Biochemist: The target is a TIR domain-containing protein from Bacillota, and this sequence may be one domain of it: MFFNIQDLEKRANSKSLTESFASYELSSLNKSFDASKTYDIFLSHSYLDAKHIKLIRDDLISLGYSVYVDWIEDKSLDRTQVTSETAEQLRIRMKQSKCLFYATTENYQKSNWMPWELGYFDALKDKVAILPVKSRPDSSEQYNGTEYLGLYSYITLTEDTKQNECLWVNNNKDEYVKFDEWLEGKKPFIRNN
The binder is a 90-residue minibinder, which starts as: MSRRERRRRRRERRRRRRREMFLKQMRFLYEHIEELFDRGEIEELEALKEALFESAEELDEEERDFYADMYFWFIGRVQKLLERLEERSR
Where do the two meet?

Structural biologist: Mostly along the binder's third helix, with help from the first two. On the target, the site combines helix residues such as Arg79, Lys95, Pro115, Gly119, Asp122 and Glu147 with loop residues such as Tyr108 and Ser111. In the starting design, the binder's Glu50 and Glu57 form salt bridges with the target's Arg79, Trp73 sits against Pro115 and Tyr148, and Arg77 pairs with Asp122. No laboratory measurements stand behind any of this: the structures and the binding effects are all computational predictions.

Biochemist: Start with F66V. Phe66 is on the binder's helix 3, against the target's Glu147. What does the swap do?

Structural biologist: It comes out ahead in the prediction, so Val66 is carried forward. The contact with Glu147 goes, leaving only a slight touch on Lys110. A large nonpolar ring has little to gain from a charged neighbor, so losing it may cost little; the contacts don't show where the gain comes from.

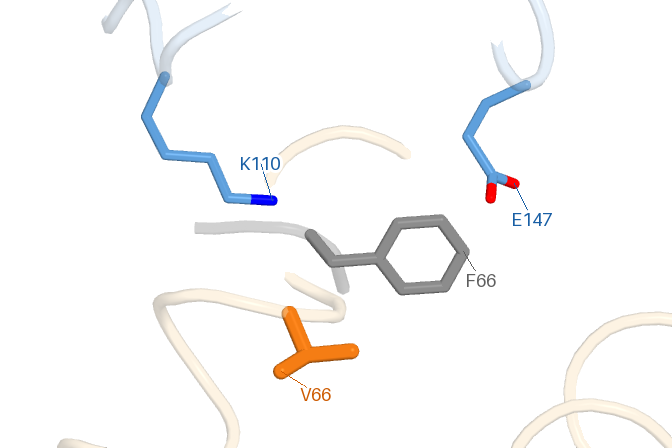
Close-up of F66V with the target's Lys110 and Glu147; the old side chain is gray, the new one orange and the target's residues blue. Dashes in these pictures mark polar contacts in a single prediction; the text goes by what most predictions agree on, which may be fewer bonds.

Biochemist: Next is a triple variant: F53M on helix 2, with D69V and K80R on helix 3.

Structural biologist: Together they are predicted to be harmful, and the best design so far stays as it was. Met53 keeps the target's Arg79 but loses Val82. Val69 keeps Pro115 and Tyr148 but loses Lys110. Arg80 still lies near Lys95, positive beside positive, so that swap probably relieves nothing. The three can't be judged separately.

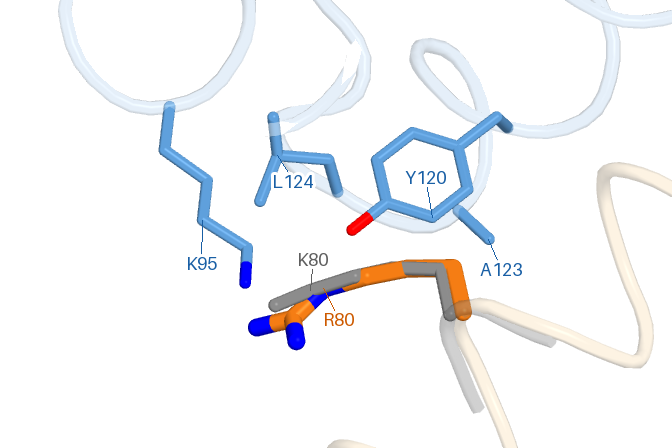
Close-up of K80R with the target's Lys95, Tyr120, Ala123 and Leu124.

Biochemist: Then three swaps along helix 3: F72Y, W73M and L81F.

Structural biologist: This variant moves ahead in the prediction and becomes the best design so far. Tyr72 leaves the target's Leu77, Asp78 and Val82 for Asn112 and Trp113. Met73 gives up a hydrogen bond to Tyr152 but still covers Pro115, Leu118, Gly119 and Tyr148, while Phe81 stays on Ala123. On helix 1, the binder's Tyr30 now hydrogen-bonds to Asp122 and rests on Leu151 and Tyr152. Those new contacts may account for some of the gain, though no single swap can be credited.

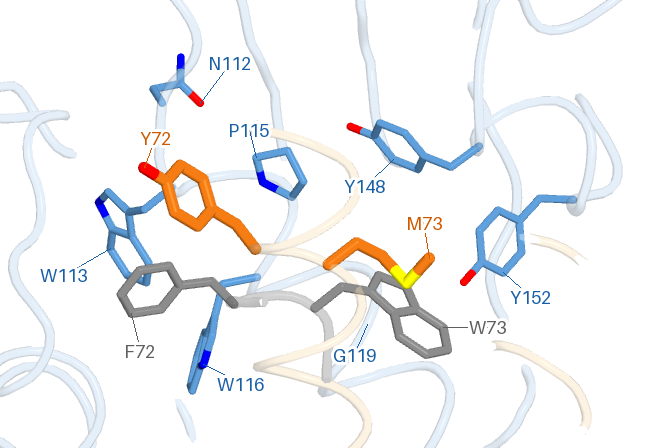
Close-up of W73M and F72Y with the target's Asn112, Trp113, Pro115, Trp116, Gly119, Tyr148 and Tyr152.

Biochemist: What about A68Y, Q79I and E83K together? Ala68 only grazes the target's Ser111, while Gln79 and Glu83 both meet Tyr120.

Structural biologist: The prediction puts this one far behind, so it is not kept. The model settles on no reliable placement, which leaves no new contacts to read. One likely problem is E83K, which puts a positive charge where the target already has Arg91 and Lys95.

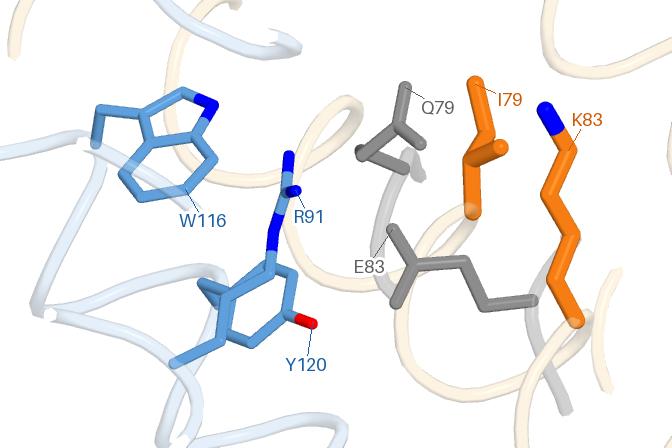
Close-up of E83K and Q79I, laid onto the earlier design's pose, with the target's Arg91, Trp116 and Tyr120.

Biochemist: Now a single swap, Y30F. It removes only the hydroxyl from Tyr30.

Structural biologist: It falls behind in the prediction, and Tyr30 stays. Phe30 still rests on the target's Leu151 and Tyr152, but the hydrogen bond to Asp122 is gone. Since the ring's contacts survive, the missing hydroxyl is the likely reason.

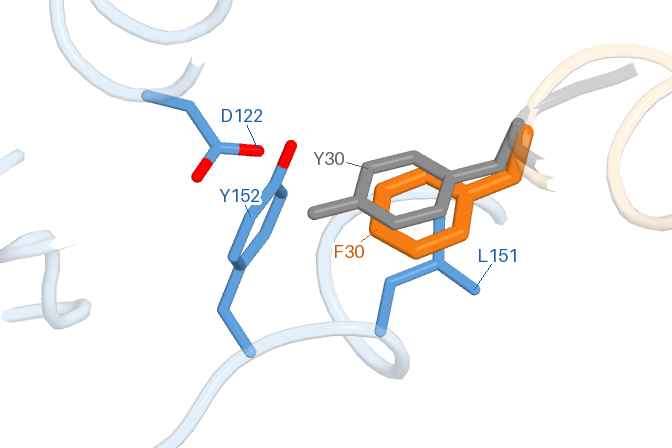
Close-up of Y30F with the target's Asp122, Leu151 and Tyr152.

Biochemist: Position 30 comes up again, as Y30T, alongside R27K on helix 1 and M70I on helix 3.

Structural biologist: That trio is predicted to be strongly harmful; the best design so far is unchanged. Its pose is too uncertain to compare contacts. Threonine keeps a hydroxyl but is much smaller than tyrosine, so it probably can't cover Leu151 and Tyr152 as well. How much the other two swaps matter is unclear.

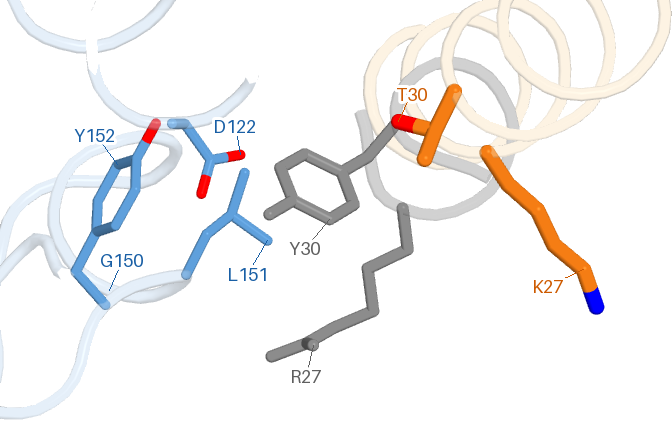
Close-up of Y30T and R27K with the target's Asp122, Gly150, Leu151 and Tyr152.

Biochemist: Back to helix 3 for Y67E, Y72R and R77K. Tyr67 lightly touches the target's Glu147, Tyr72 lies on Asn112 and Trp113, and Arg77 pairs with Asp122.

Structural biologist: A large drop in the prediction, so none is carried forward. Again there is no dependable pose. Y67E places a negative charge near Glu147, which may repel it, but the variant doesn't separate that from the other two changes.

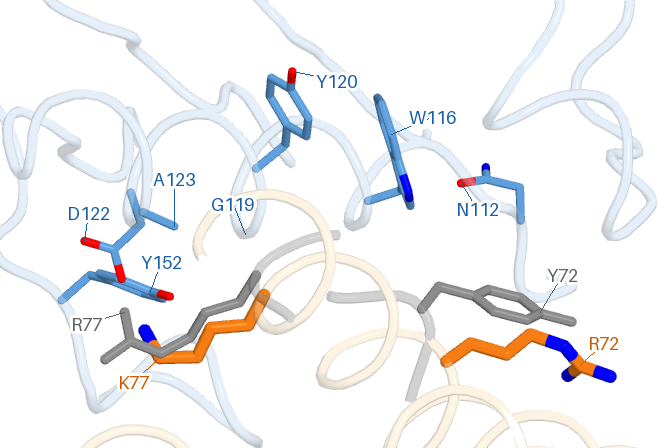
Close-up of R77K and Y72R, laid onto the earlier design's pose, with the target's Asn112, Trp116, Gly119, Tyr120, Asp122, Ala123 and Tyr152.

Biochemist: M73P on its own, then. Met73 is in the middle of helix 3, against Pro115, Leu118, Gly119 and Tyr148 of the target.

Structural biologist: Predicted to be very harmful, and Met73 stays. The modelled complex loses its definite placement. Proline tends to break helices, and this helix carries most of the interface, so the damage probably reaches beyond one side chain.

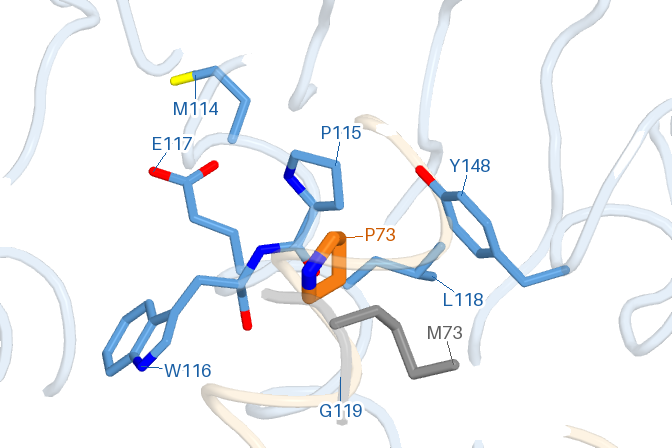
Close-up of M73P, laid onto the earlier design's pose, with the target's Met114, Pro115, Trp116, Glu117, Leu118, Gly119 and Tyr148.

Biochemist: And R77G, also alone?

Structural biologist: It lands far behind in the prediction, so Arg77 remains. No trustworthy pose emerges here either. Glycine has no side chain to reach the target's Asp122, and it also makes a helix more flexible; either could contribute.

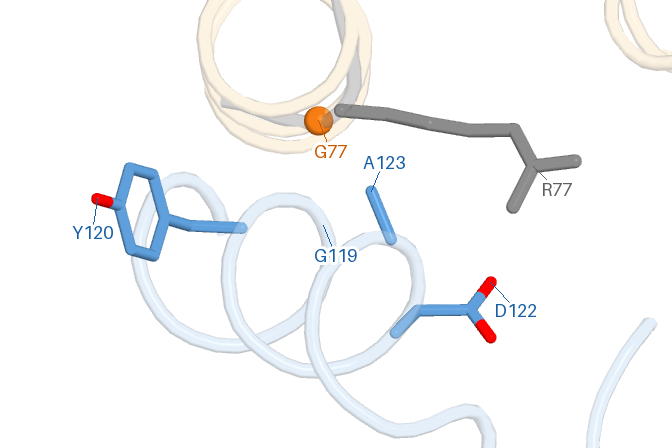
Close-up of R77G, laid onto the earlier design's pose, with the target's Gly119, Tyr120, Asp122 and Ala123.

Biochemist: The next variant joins A68R, M73P and R77P.

Structural biologist: It too is predicted to be severely harmful, and the best design so far holds. The binding pose is not resolved. Two prolines in helix 3 probably disrupt it, and M73P does great harm by itself; the share due to A68R can't be told.

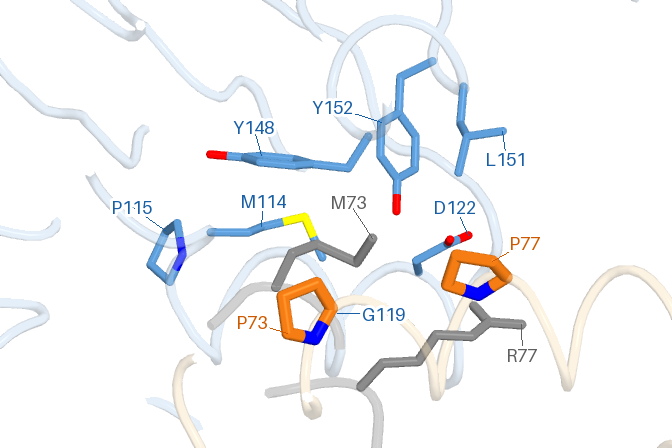
Close-up of M73P and R77P with the target's Met114, Pro115, Gly119, Asp122, Tyr148, Leu151 and Tyr152.

Biochemist: R27M is another single swap. Arg27 only brushes the target's Leu151.

Structural biologist: Even so, the prediction drops sharply, and Arg27 is kept. Met27 brushes Leu151 just as lightly. Elsewhere, Tyr30 loses Tyr152, Met73 loses Gly119, and Asp69 loses a hydrogen bond to Tyr47. The contacts don't explain why this position should matter so much.

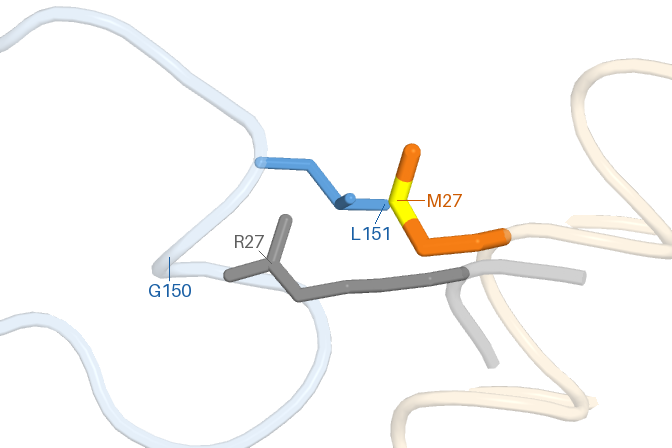
Close-up of R27M with the target's Gly150 and Leu151.

Biochemist: Y30L puts a nonpolar, non-aromatic side chain at position 30.

Structural biologist: It ends up far behind in the prediction, and Tyr30 stays once more. Leu30 keeps the target's Leu151 but loses both Tyr152 and the hydrogen bond to Asp122. Leucine lacks both the ring and the hydroxyl, which fits a larger loss than Y30F shows.

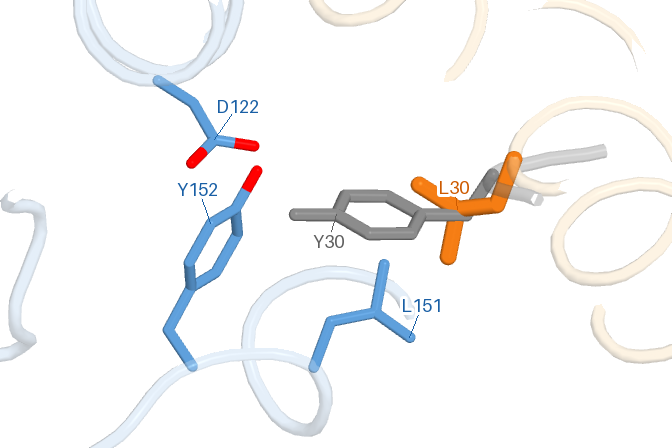
Close-up of Y30L with the target's Asp122, Leu151 and Tyr152.

Biochemist: Also on helix 1, L23F. Leu23 sits against the target's Glu147.

Structural biologist: This swap is predicted to be helpful, and Phe23 joins the best design so far. Its contact moves to Gly150. The larger aromatic side chain may cover more of the surface, but one contact traded for another doesn't really explain the gain.

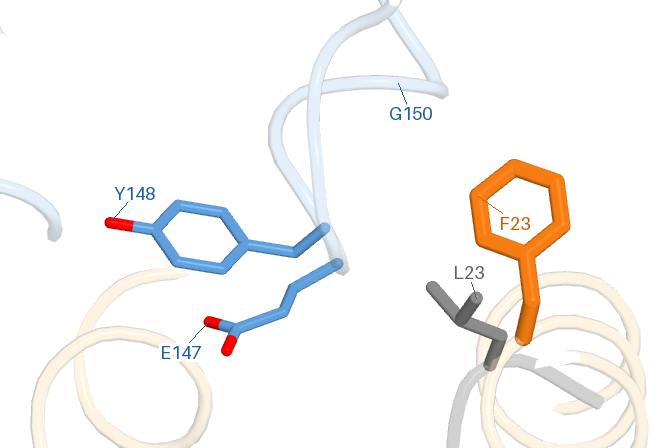
Close-up of L23F with the target's Glu147, Tyr148 and Gly150.

Biochemist: Then F22Y, Y72F and R77Q. Phe22 is against Glu147, Tyr72 against Leu77 and Trp113, and Arg77 still pairs with Asp122.

Structural biologist: Combined, they fare much worse in the prediction, and all three are dropped. The model gives no clear placement. Glutamine carries no charge, so it can't form the salt bridge with Asp122; that may be part of the problem, but the variant doesn't isolate it.

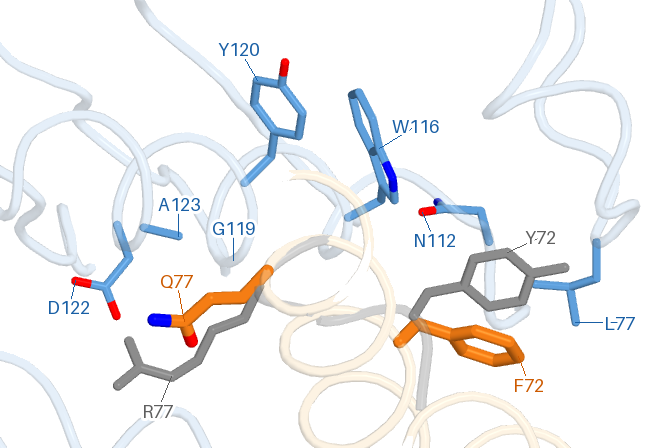
Close-up of Y72F and R77Q, laid onto the earlier design's pose, with the target's Leu77, Asn112, Trp116, Gly119, Tyr120, Asp122 and Ala123.

Biochemist: Another helix 3 trio: D65E, M70V and K80G. Lys80 lies on Tyr120, Ala123 and Leu124, close to the target's Lys95.

Structural biologist: The trio comes out ahead in the prediction and is carried forward. Gly80 only grazes its old neighbors, Val70 stays on Tyr148, and Glu65 merely touches Lys110. Meanwhile the binder's Glu83 gains a salt bridge with Lys95. Removing a positive charge beside Lys95 may favor that, though the gain belongs to the three swaps together.

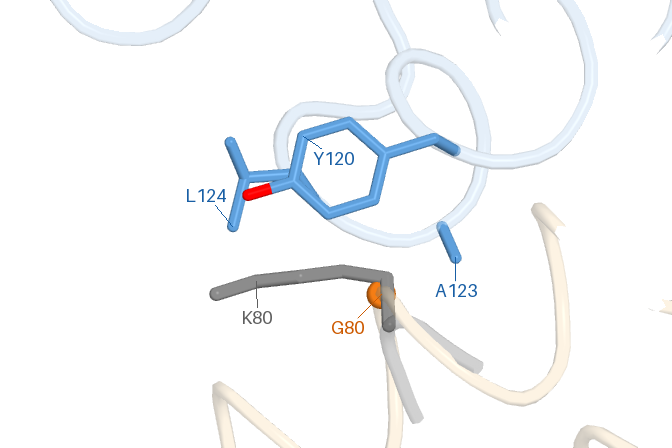
Close-up of K80G with the target's Tyr120, Ala123 and Leu124.

Biochemist: D69S by itself? Asp69 hydrogen-bonds to Tyr148 and touches Pro115.

Structural biologist: Predicted to be harmless: it roughly ties, so Asp69 stays. Ser69 loses those two interactions but gains hydrogen bonds to the target's Ser111 and to the backbone of Asn112. One set of polar contacts seems to stand in for the other.

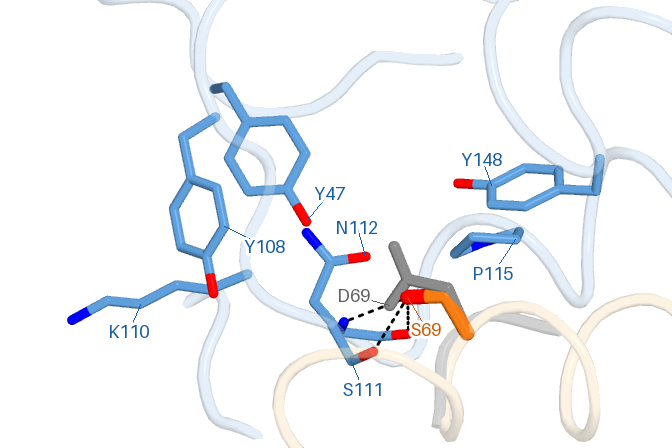
Close-up of D69S with the target's Tyr47, Tyr108, Lys110, Ser111, Asn112, Pro115 and Tyr148.

Biochemist: And D69S again, now with V66Y and R77Y?

Structural biologist: Level with the best design so far, which therefore stays in place. Ser69 makes the same new hydrogen bonds, and Tyr66 adds only light touches. Tyr77 loses the salt bridge but still covers the target's Gly119, Asp122 and Ala123, so a large aromatic side chain may partly make up for the lost charge.

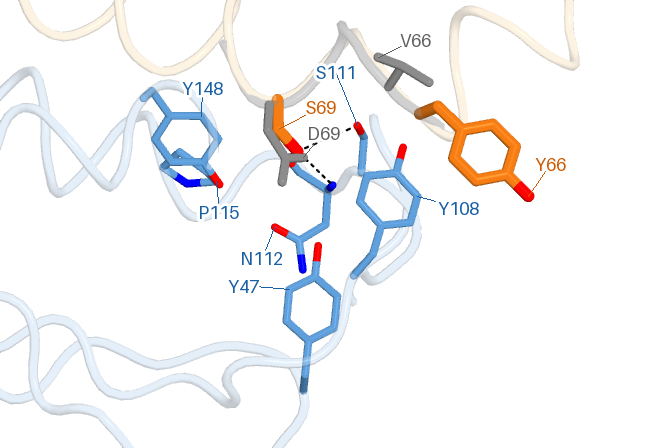
Close-up of D69S and V66Y with the target's Tyr47, Tyr108, Ser111, Asn112, Pro115 and Tyr148.

Biochemist: Which design finishes as the best?

Structural biologist: The one that took in D65E, M70V and K80G, on top of F66V, F72Y, W73M, L81F and L23F. It is predicted to be far better than the start: MSRRERRRRRRERRRRRRREMFFKQMRFLYEHIEELFDRGEIEELEALKEALFESAEELDEEEREVYADVYYMFIGRVQGFLERLEERSR

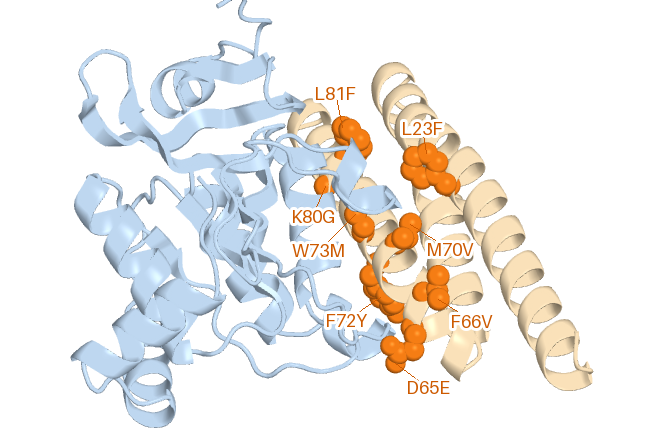
The whole final complex, with the target pale blue, the binder pale orange and the side chains that differ from the start as orange spheres.

Biochemist: So what does this target want from a binder?

Structural biologist: The predictions favor an unbroken third helix with a few well-matched side chains.

Position 30 favors tyrosine, whose ring covers Leu151 and Tyr152 while its hydroxyl bonds to Asp122. Phenylalanine is worse and leucine much worse.

Position 77 favors a large side chain facing Gly119 and Asp122. Arginine fits, and tyrosine is tolerated in a combination. Glycine is very harmful; lysine, glutamine and proline appear only in failed combinations.

At 73, methionine suits the surface around Pro115 and Tyr148, and proline should be avoided. Position 69 accepts aspartate or serine, both able to hydrogen-bond; valine appears only in a losing trio.

Near Lys95 and Arg91, the predictions favor an acid at 83 and no added positive charge, though the evidence at 80 and 83 comes from combinations. Glu50 and Glu57 suit Arg79 by charge, but neither is tested by a swap.

Phenylalanine at 23 and valine at 66 are each favored by a single swap. Arg27 is worth keeping, even though its contacts don't say why.